Q: What surface does this minibinder cover on its target, the SRPBCC domain-containing protein from Gulosibacter sediminis?

The target sequence is: MPLLRSEATNTALRLSWSIGASADAVWTCLTNSPHLRLWLGDLADGSLAEGETFAIDHGDGDGYQCCSAVELYDAPRALTYSWTFPDEHRTLVAWTLTPRSSDTVLDLNHTGLDELVRSYFSGWMTHLTFLEGAAVDAPIPSQMFWPLHDTFARLNG

The 67-residue starting binder is: MSKLSPKERRFFRRPSDDVPKLTDAEVDKRLKAVFKRKFASFPEIDEEEFEELLDEILEEYRKRKKA

In silico complex, binder last:
Amino acid sequence: MPLLRSEATNTALRLSWSIGASADAVWTCLTNSPHLRLWLGDLADGSLAEGETFAIDHGDGDGYQCCSAVELYDAPRALTYSWTFPDEHRTLVAWTLTPRSSDTVLDLNHTGLDELVRSYFSGWMTHLTFLEGAAVDAPIPSQMFWPLHDTFARLNG
Amino acid sequence: MSKLSPKERRFFRRPSDDVPKLTDAEVDKRLKAVFKRKFASFPEIDEEEFEELLDEILEEYRKRKKA
Repeated sequence: MPLLRSEATNTALRLSWSIGASADAVWTCLTNSPHLRLWLGDLADGSLAEGETFAIDHGDGDGYQCCSAVELYDAPRALTYSWTFPDEHRTLVAWTLTPRSSDTVLDLNHTGLDELVRSYFSGWMTHLTFLEGAAVDAPIPSQMFWPLHDTFARLNG
Repeated sequence: MSKLSPKERRFFRRPSDDVPKLTDAEVDKRLKAVFKRKFASFPEIDEEEFEELLDEILEEYRKRKKA
């Protein structure tokens, strides 16, 4: 089952996802700029490495960026960084990878969301679908994003 | 895309610039493979409803691709 856990509290989201790829392949999707472009956005500034800050461009040509500071970098098992968009308060994204014999379990724990929890749920469900595609060398075209997002939003709401 | 709300903008990305061009049949195949696994976590949705949802998603994709 690709989605193993879906939990929302008043302040946090937890998703656990089974991906039919190695932990190294999933780690590459989380950290490598060419792979980030397949599911999240462009690494526009800084570097995604221990002790560093970085920015991911989510914009449609206007430079809308999510700014992050790396707090934990334990390749290929764990990655934690802050997550701040211009219109939102600072939150924390924690990824954990657990390798198994035929897949990798990817755990997402996004904390500090408060009132943002509901707006992030369908977004993460959609982005993780794209991540899975990238990790198995079958990337999904971006025009699929909103059809998927709107469907996940209907099913969860 | 220029009408995206702030919430929508946080997850927007145009990977089509970096993804090889795919036929509609190839996109359909990739989506069906991943989507069925995702919807297995929604036990209230039976197989026929999954297929209807997939058809809706693909139709919306085709509309957006042409826009």

A: It covers a mostly helical face, including the target's C-terminal stretch from M144 to L155, and neighboring loops. Every structure and binding effect described here is computed, not measured.

Q: The first step is R30H, in the binder's second helix. What happens?

A: Predicted affinity falls. The arginine rests against target A138 and hydrogen-bonds to the backbone of P139. Histidine may be too short for that, though its placement is uncertain. The starting binder remains the working design.

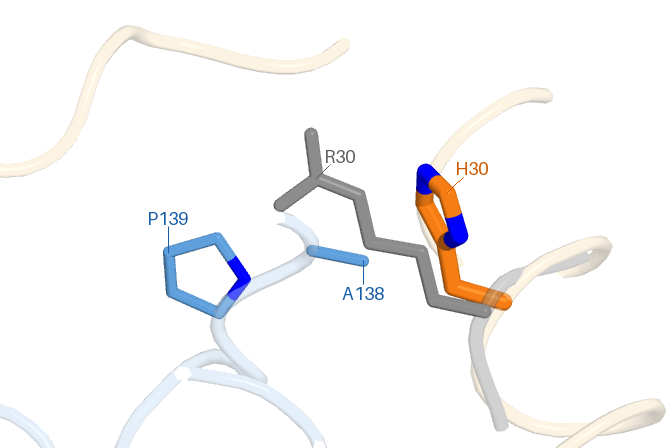
R30H beside target A138 and P139, with the old side chain gray, the new one orange and target residues blue. Throughout, dashed lines are the polar contacts of just the one model drawn; the text goes by what most predictions agree on, which may be fewer bonds.

Q: What about S2Y and S16N in loops, with K38I and A40P in helix 2?

A: This design is predicted to bind better, and all four carry forward. Position 38 trades contacts that include a salt bridge with target E132 for hydrophobic contact with F152. P40 still meets target M1, while Y2 and N16 make little or no contact. The binder shifts, and its L22 gains target Q143 and M144. No single mutation can take the credit.

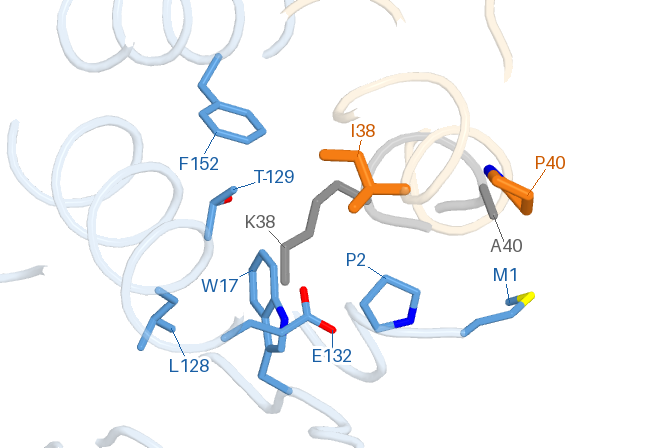
K38I and A40P with target M1, P2, W17, E132 and F152.

Q: And the loop mutations F12H, P15V and F42W, plus F50N in helix 3?

A: They are predicted to weaken binding and are dropped. Position 12 leaves target W146 for a hydrogen bond with D60, and position 50 loses target L155. V15 has no steady partner, while W42 adds target F152. Losing the burial of two phenylalanines may outweigh the gains.

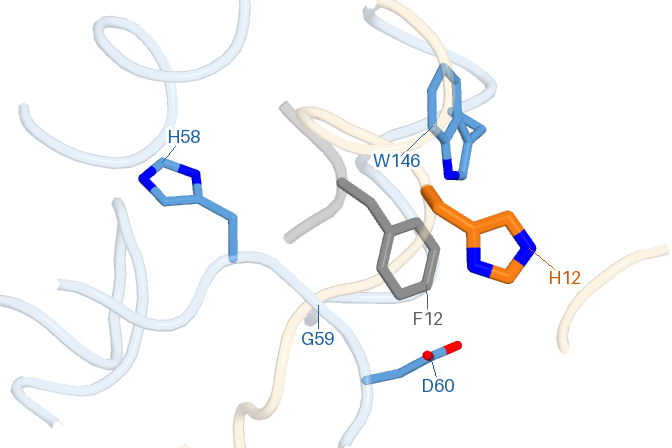
F12H with target H58, G59, D60 and W146.

Q: What does D17N do in the long loop after helix 1?

A: Predicted affinity is about unchanged, so D17 stays. The aspartate has no stable contact, and asparagine only grazes target P141 and S142. Binder L22 loses target Q143 without evident cost.

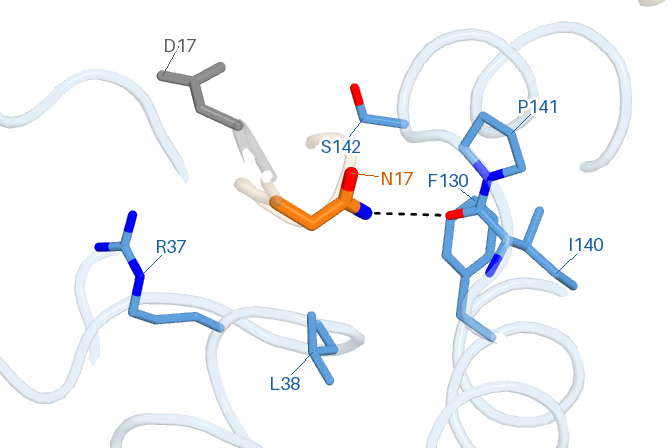
D17N near target P141 and S142, with the old binder overlaid on the new pose.

Q: How does F35R, in helix 2, fare?

A: It scores below the working design. Phenylalanine nestles among target L148, T151 and F152, whereas arginine finds no lasting partner, and binder L22 loses contacts too. This largely nonpolar patch probably suits a charge poorly.

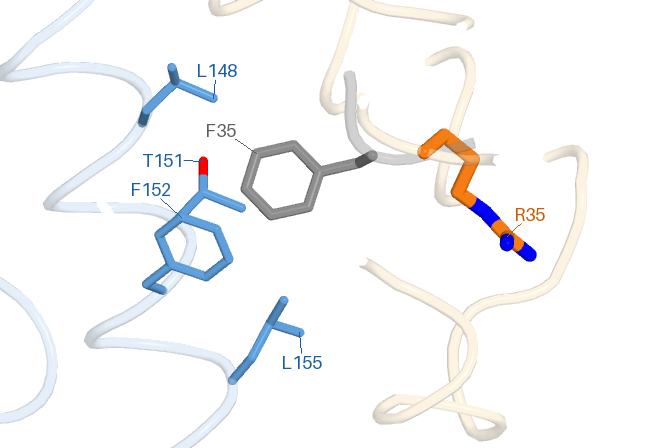
F35R with target L148, T151, F152 and L155.

Q: Next come R10Y, L31E and E56M, one per helix, and R13H in the long loop. What is the result?

A: Predicted binding holds about level, and none is kept. Positions 10 and 13 only skim the target before and after. E31 loses target M144 but retains P147 and L148 and hydrogen-bonds to T151, while M56 gives up a salt bridge with target R154. Gains and losses may cancel.

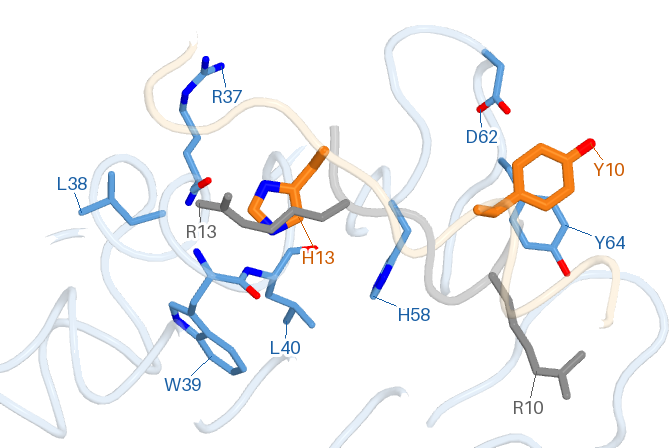
R13H and R10Y with target R37, L40, H58 and Y64.

Q: What about M1F at the N-terminus, with R13F and V19A in the long loop?

A: Predicted affinity rises, making this the working design. Where arginine merely brushes the surface, F13 settles among target L38, W39, L40, H127, F130, S142 and F145. F1 has no steady contact and A19 loses target P141, so burying the ring at 13 is the likeliest cause, though it is not isolated.

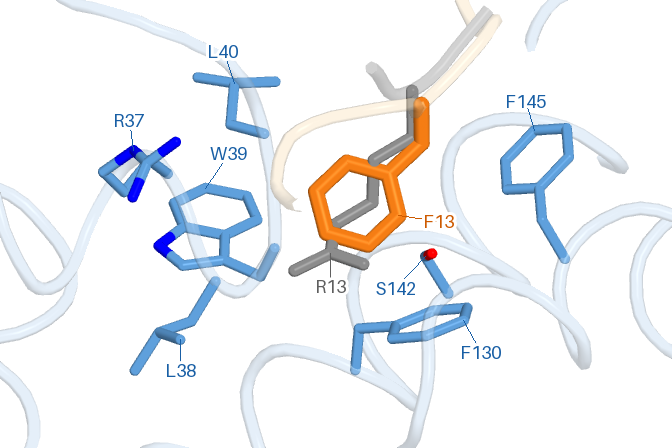
R13F with target L38, W39, L40, F130 and F145.

Q: And F11K in helix 1, F12Y and L15's predecessor changed by P15L in the loop, and K66A in helix 3?

A: Together they are predicted to stabilize the complex, and all are kept. F11 lies against target S119, Y120, G123 and F145. K11 keeps Y120, forms a salt bridge with target E88, hydrogen-bonds to S119, and takes over H58 and F85 from binder R10. Y12 retains target W146, adds G123, H127 and F145, and bonds to the S119 backbone, so the two neighbors may complement each other. The L15 backbone bonds to target S142, A66 stays free, and binder F1 gains target A153, R154 and G157.

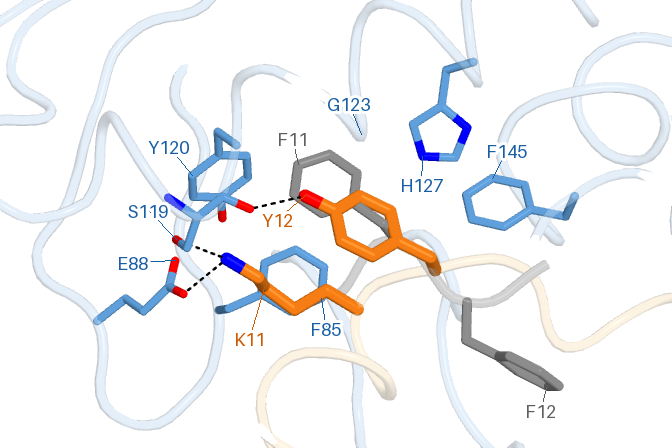
F11K and F12Y with target E88, S119, Y120, H127 and F145.

Q: What follows from P20G and L22S in the long loop, with helical F35M and E56H?

A: The design is predicted to bind worse and is set aside. S22 largely loses leucine's hold on target P141, Q143 and M144, M35 loses target L155, and H56 lacks the salt bridge to target R154. Position 20 remains unengaged. The pose shifts, and the blame cannot be divided.

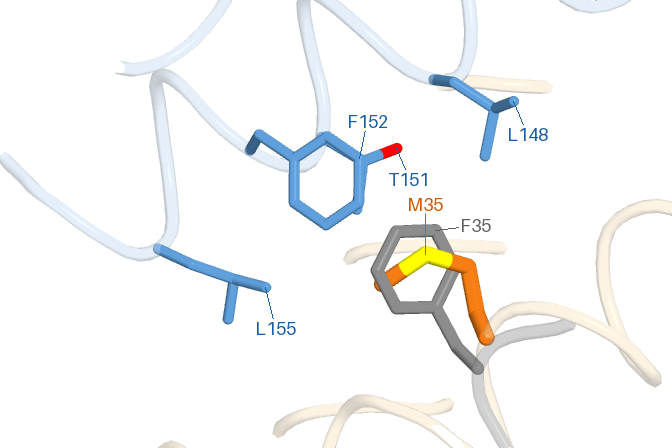
F35M with target L148, T151, F152 and L155.

Q: Suppose L22S comes with K11L, R14E and F35L instead?

A: Predicted affinity falls sharply, so none stays. Leucine at 11 cannot reproduce lysine's polar bonds to target E88 and S119. Loop residue R14 lies near target D60, which might repel a glutamate. S22 again loosens, L35 loses target L155, and the binder moves.

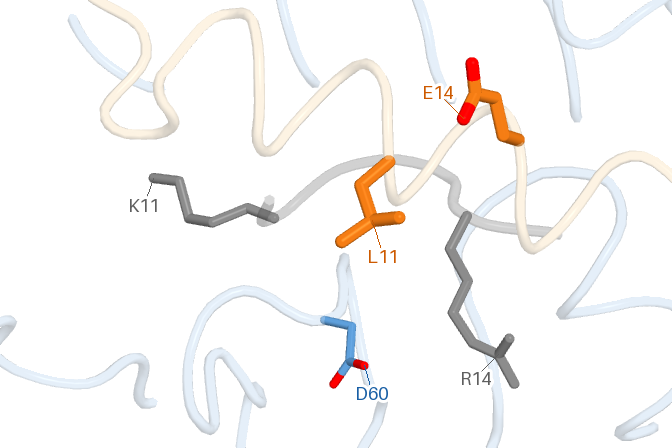
K11L and R14E near target D60, with the old binder overlaid on the new pose.

Q: How about F13L and L22Y in the loop, with F35Y and R37A in helix 2?

A: This scores far below the working design. Y35 loses the whole target patch from L148 to L155, perhaps because its hydroxyl is costly to bury. Y22 keeps only target P141, A37 forfeits the salt bridge with target E132, and L13 trades target L40 for F145 and W146 in a shifted pose.

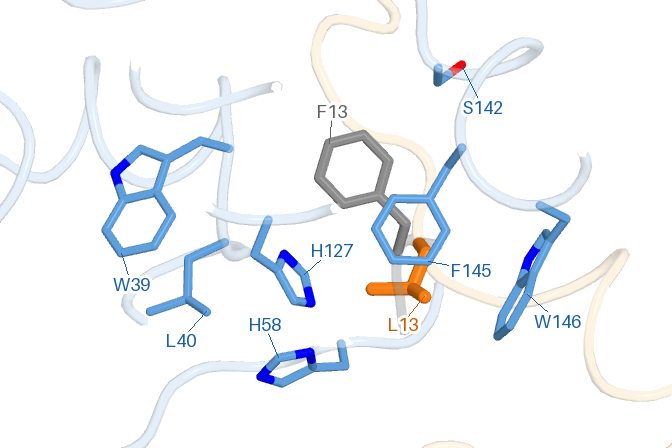
F13L with target L40, H58, F145 and W146.

Q: And F13N, with R30N, V34W and F35Y along helix 2?

A: These are predicted to destabilize the complex greatly and are discarded. As the pose changes, N13 exchanges target L40 and H58 for S142, N30 moves from target P141 and M144 to A138 and P139, and W34 adds target T129. Y35 again loses its patch, making it a suspect, although it never appears alone.

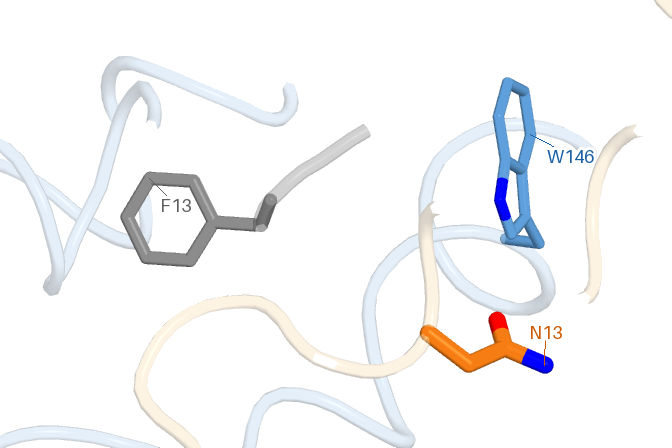
F13N near target W146, with the old binder overlaid on the new pose.

Q: What does D17N do on the current working design?

A: This time it is predicted to strengthen binding, and it is kept. Aspartate has no steady partner and asparagine only brushes target S142, so the contacts do not explain the gain. The same mutation can fare differently in a different background.

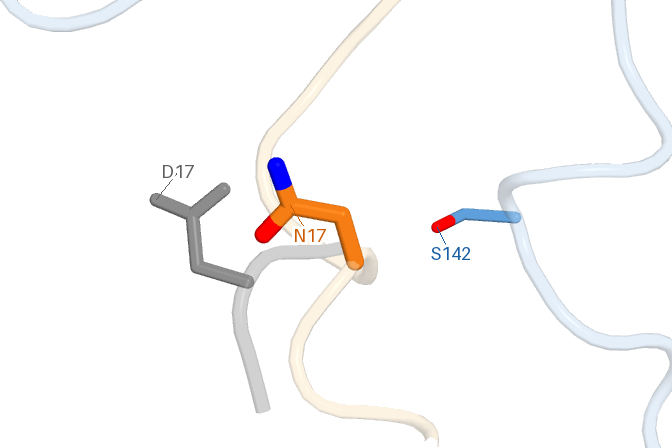
D17N beside target S142.

Q: What about K3N, in the N-terminal loop?

A: Predicted affinity drops, so K3 stays. Neither side chain holds the target. Binder F1 leaves target A153 and R154 for Y120, and binder Y2 also changes partners, suggesting an indirect effect through the tail.

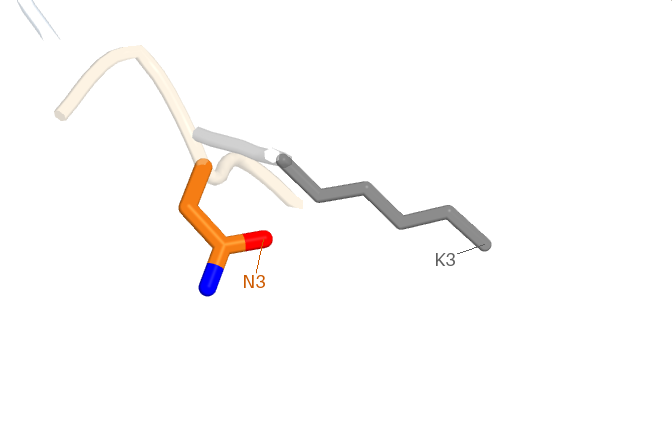
K3N, with the old binder overlaid on the new pose.

Q: The next step combines I38L and S41N in helix 2, I45E in the following loop, and E60Q in helix 3. How does it do?

A: It is predicted to bind far worse and is not adopted. N41 loses serine's hydrogen bond to the backbone of target L3, E45 loses target L155, and binder F42 loses both residues. L38 adds target P2 and Q60 bonds to target R154, apparently too little to offset the disrupted hydrophobic cluster.

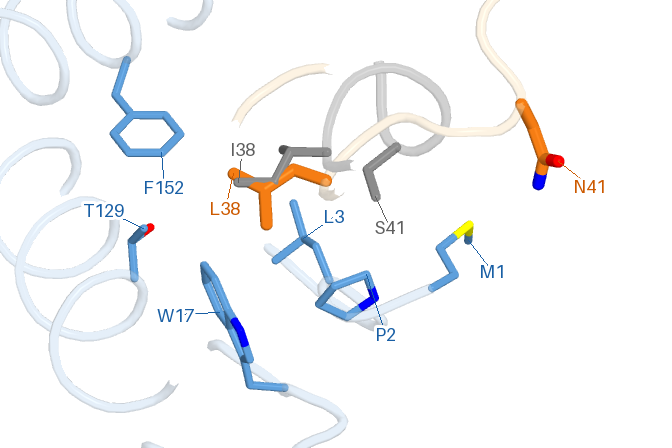
I38L and S41N with target M1, P2, L3, W17 and F152.

Q: And L31V alone, in helix 2?

A: Predicted affinity falls steeply, and leucine stays. It spans target M144, P147 and L148, while valine reaches only M144, and binder L22 loses target Q143 and M144. Reach may matter most here, since the longer glutamate keeps P147 and L148 in the earlier, neutral combination.

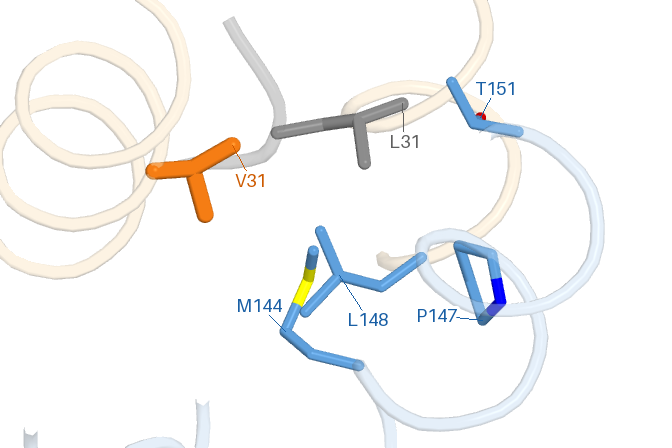
L31V with target M144, P147, L148 and T151.

Q: What about F42I, in the loop after helix 2?

A: It scores far below the working design. Phenylalanine bridges target L3 and L155, but isoleucine touches only L155. Binder I38 also loses target F152, and binder Y12 its bond to target S119. Hydrophobicity without the ring's reach seems insufficient.

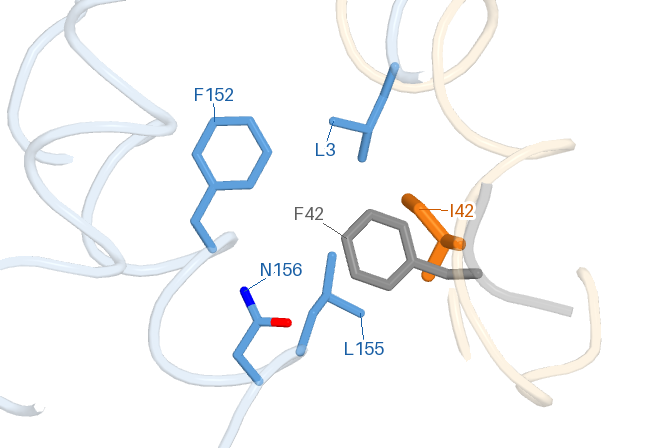
F42I with target L3, F152, L155 and N156.

Q: Which design comes out best, and what does this target want?

A: The best is the working design that takes up D17N. It is predicted to bind far better than the start, with a confidently modelled interface, and carries M1F, S2Y, F11K, F12Y, R13F, P15L, S16N, D17N, V19A, K38I, A40P and K66A.

Its sequence is: FYKLSPKERRKYFRLNNDAPKLTDAEVDKRLKAVFKRIFPSFPEIDEEEFEELLDEILEEYRKRKAA

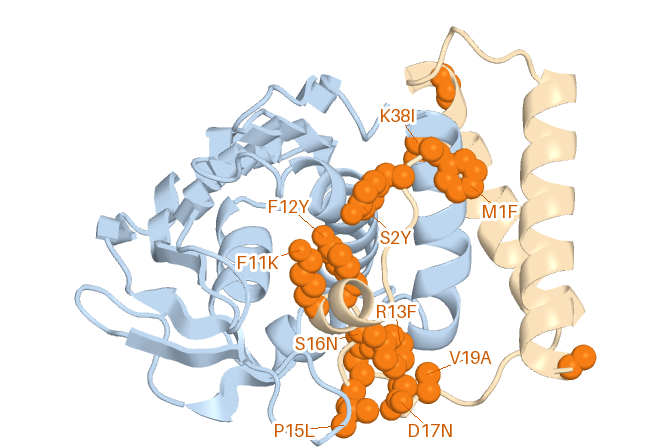
The final complex, with the target pale blue, the binder pale orange and side chains that differ from the start as orange spheres.

A: The predictions favor hydrophobic side chains with enough reach along the target's C-terminal helical stretch. Single mutations support binder L31 against target M144, P147 and L148, binder F35 against L148, T151, F152 and L155, and binder F42 between L3 and L155.

Grouped mutations give less direct support for binder L22, I38 and I45 as nonpolar contacts, a serine at 41 to bond with the target backbone, a lysine at 11 near target E88 and S119, and aromatic rings at 12 and 13 near target F145.

The predictions disfavor shorter, branched replacements at 31 and 42, a charge or probably a hydroxyl at 35, and combinations that remove the binder's K11 or L22.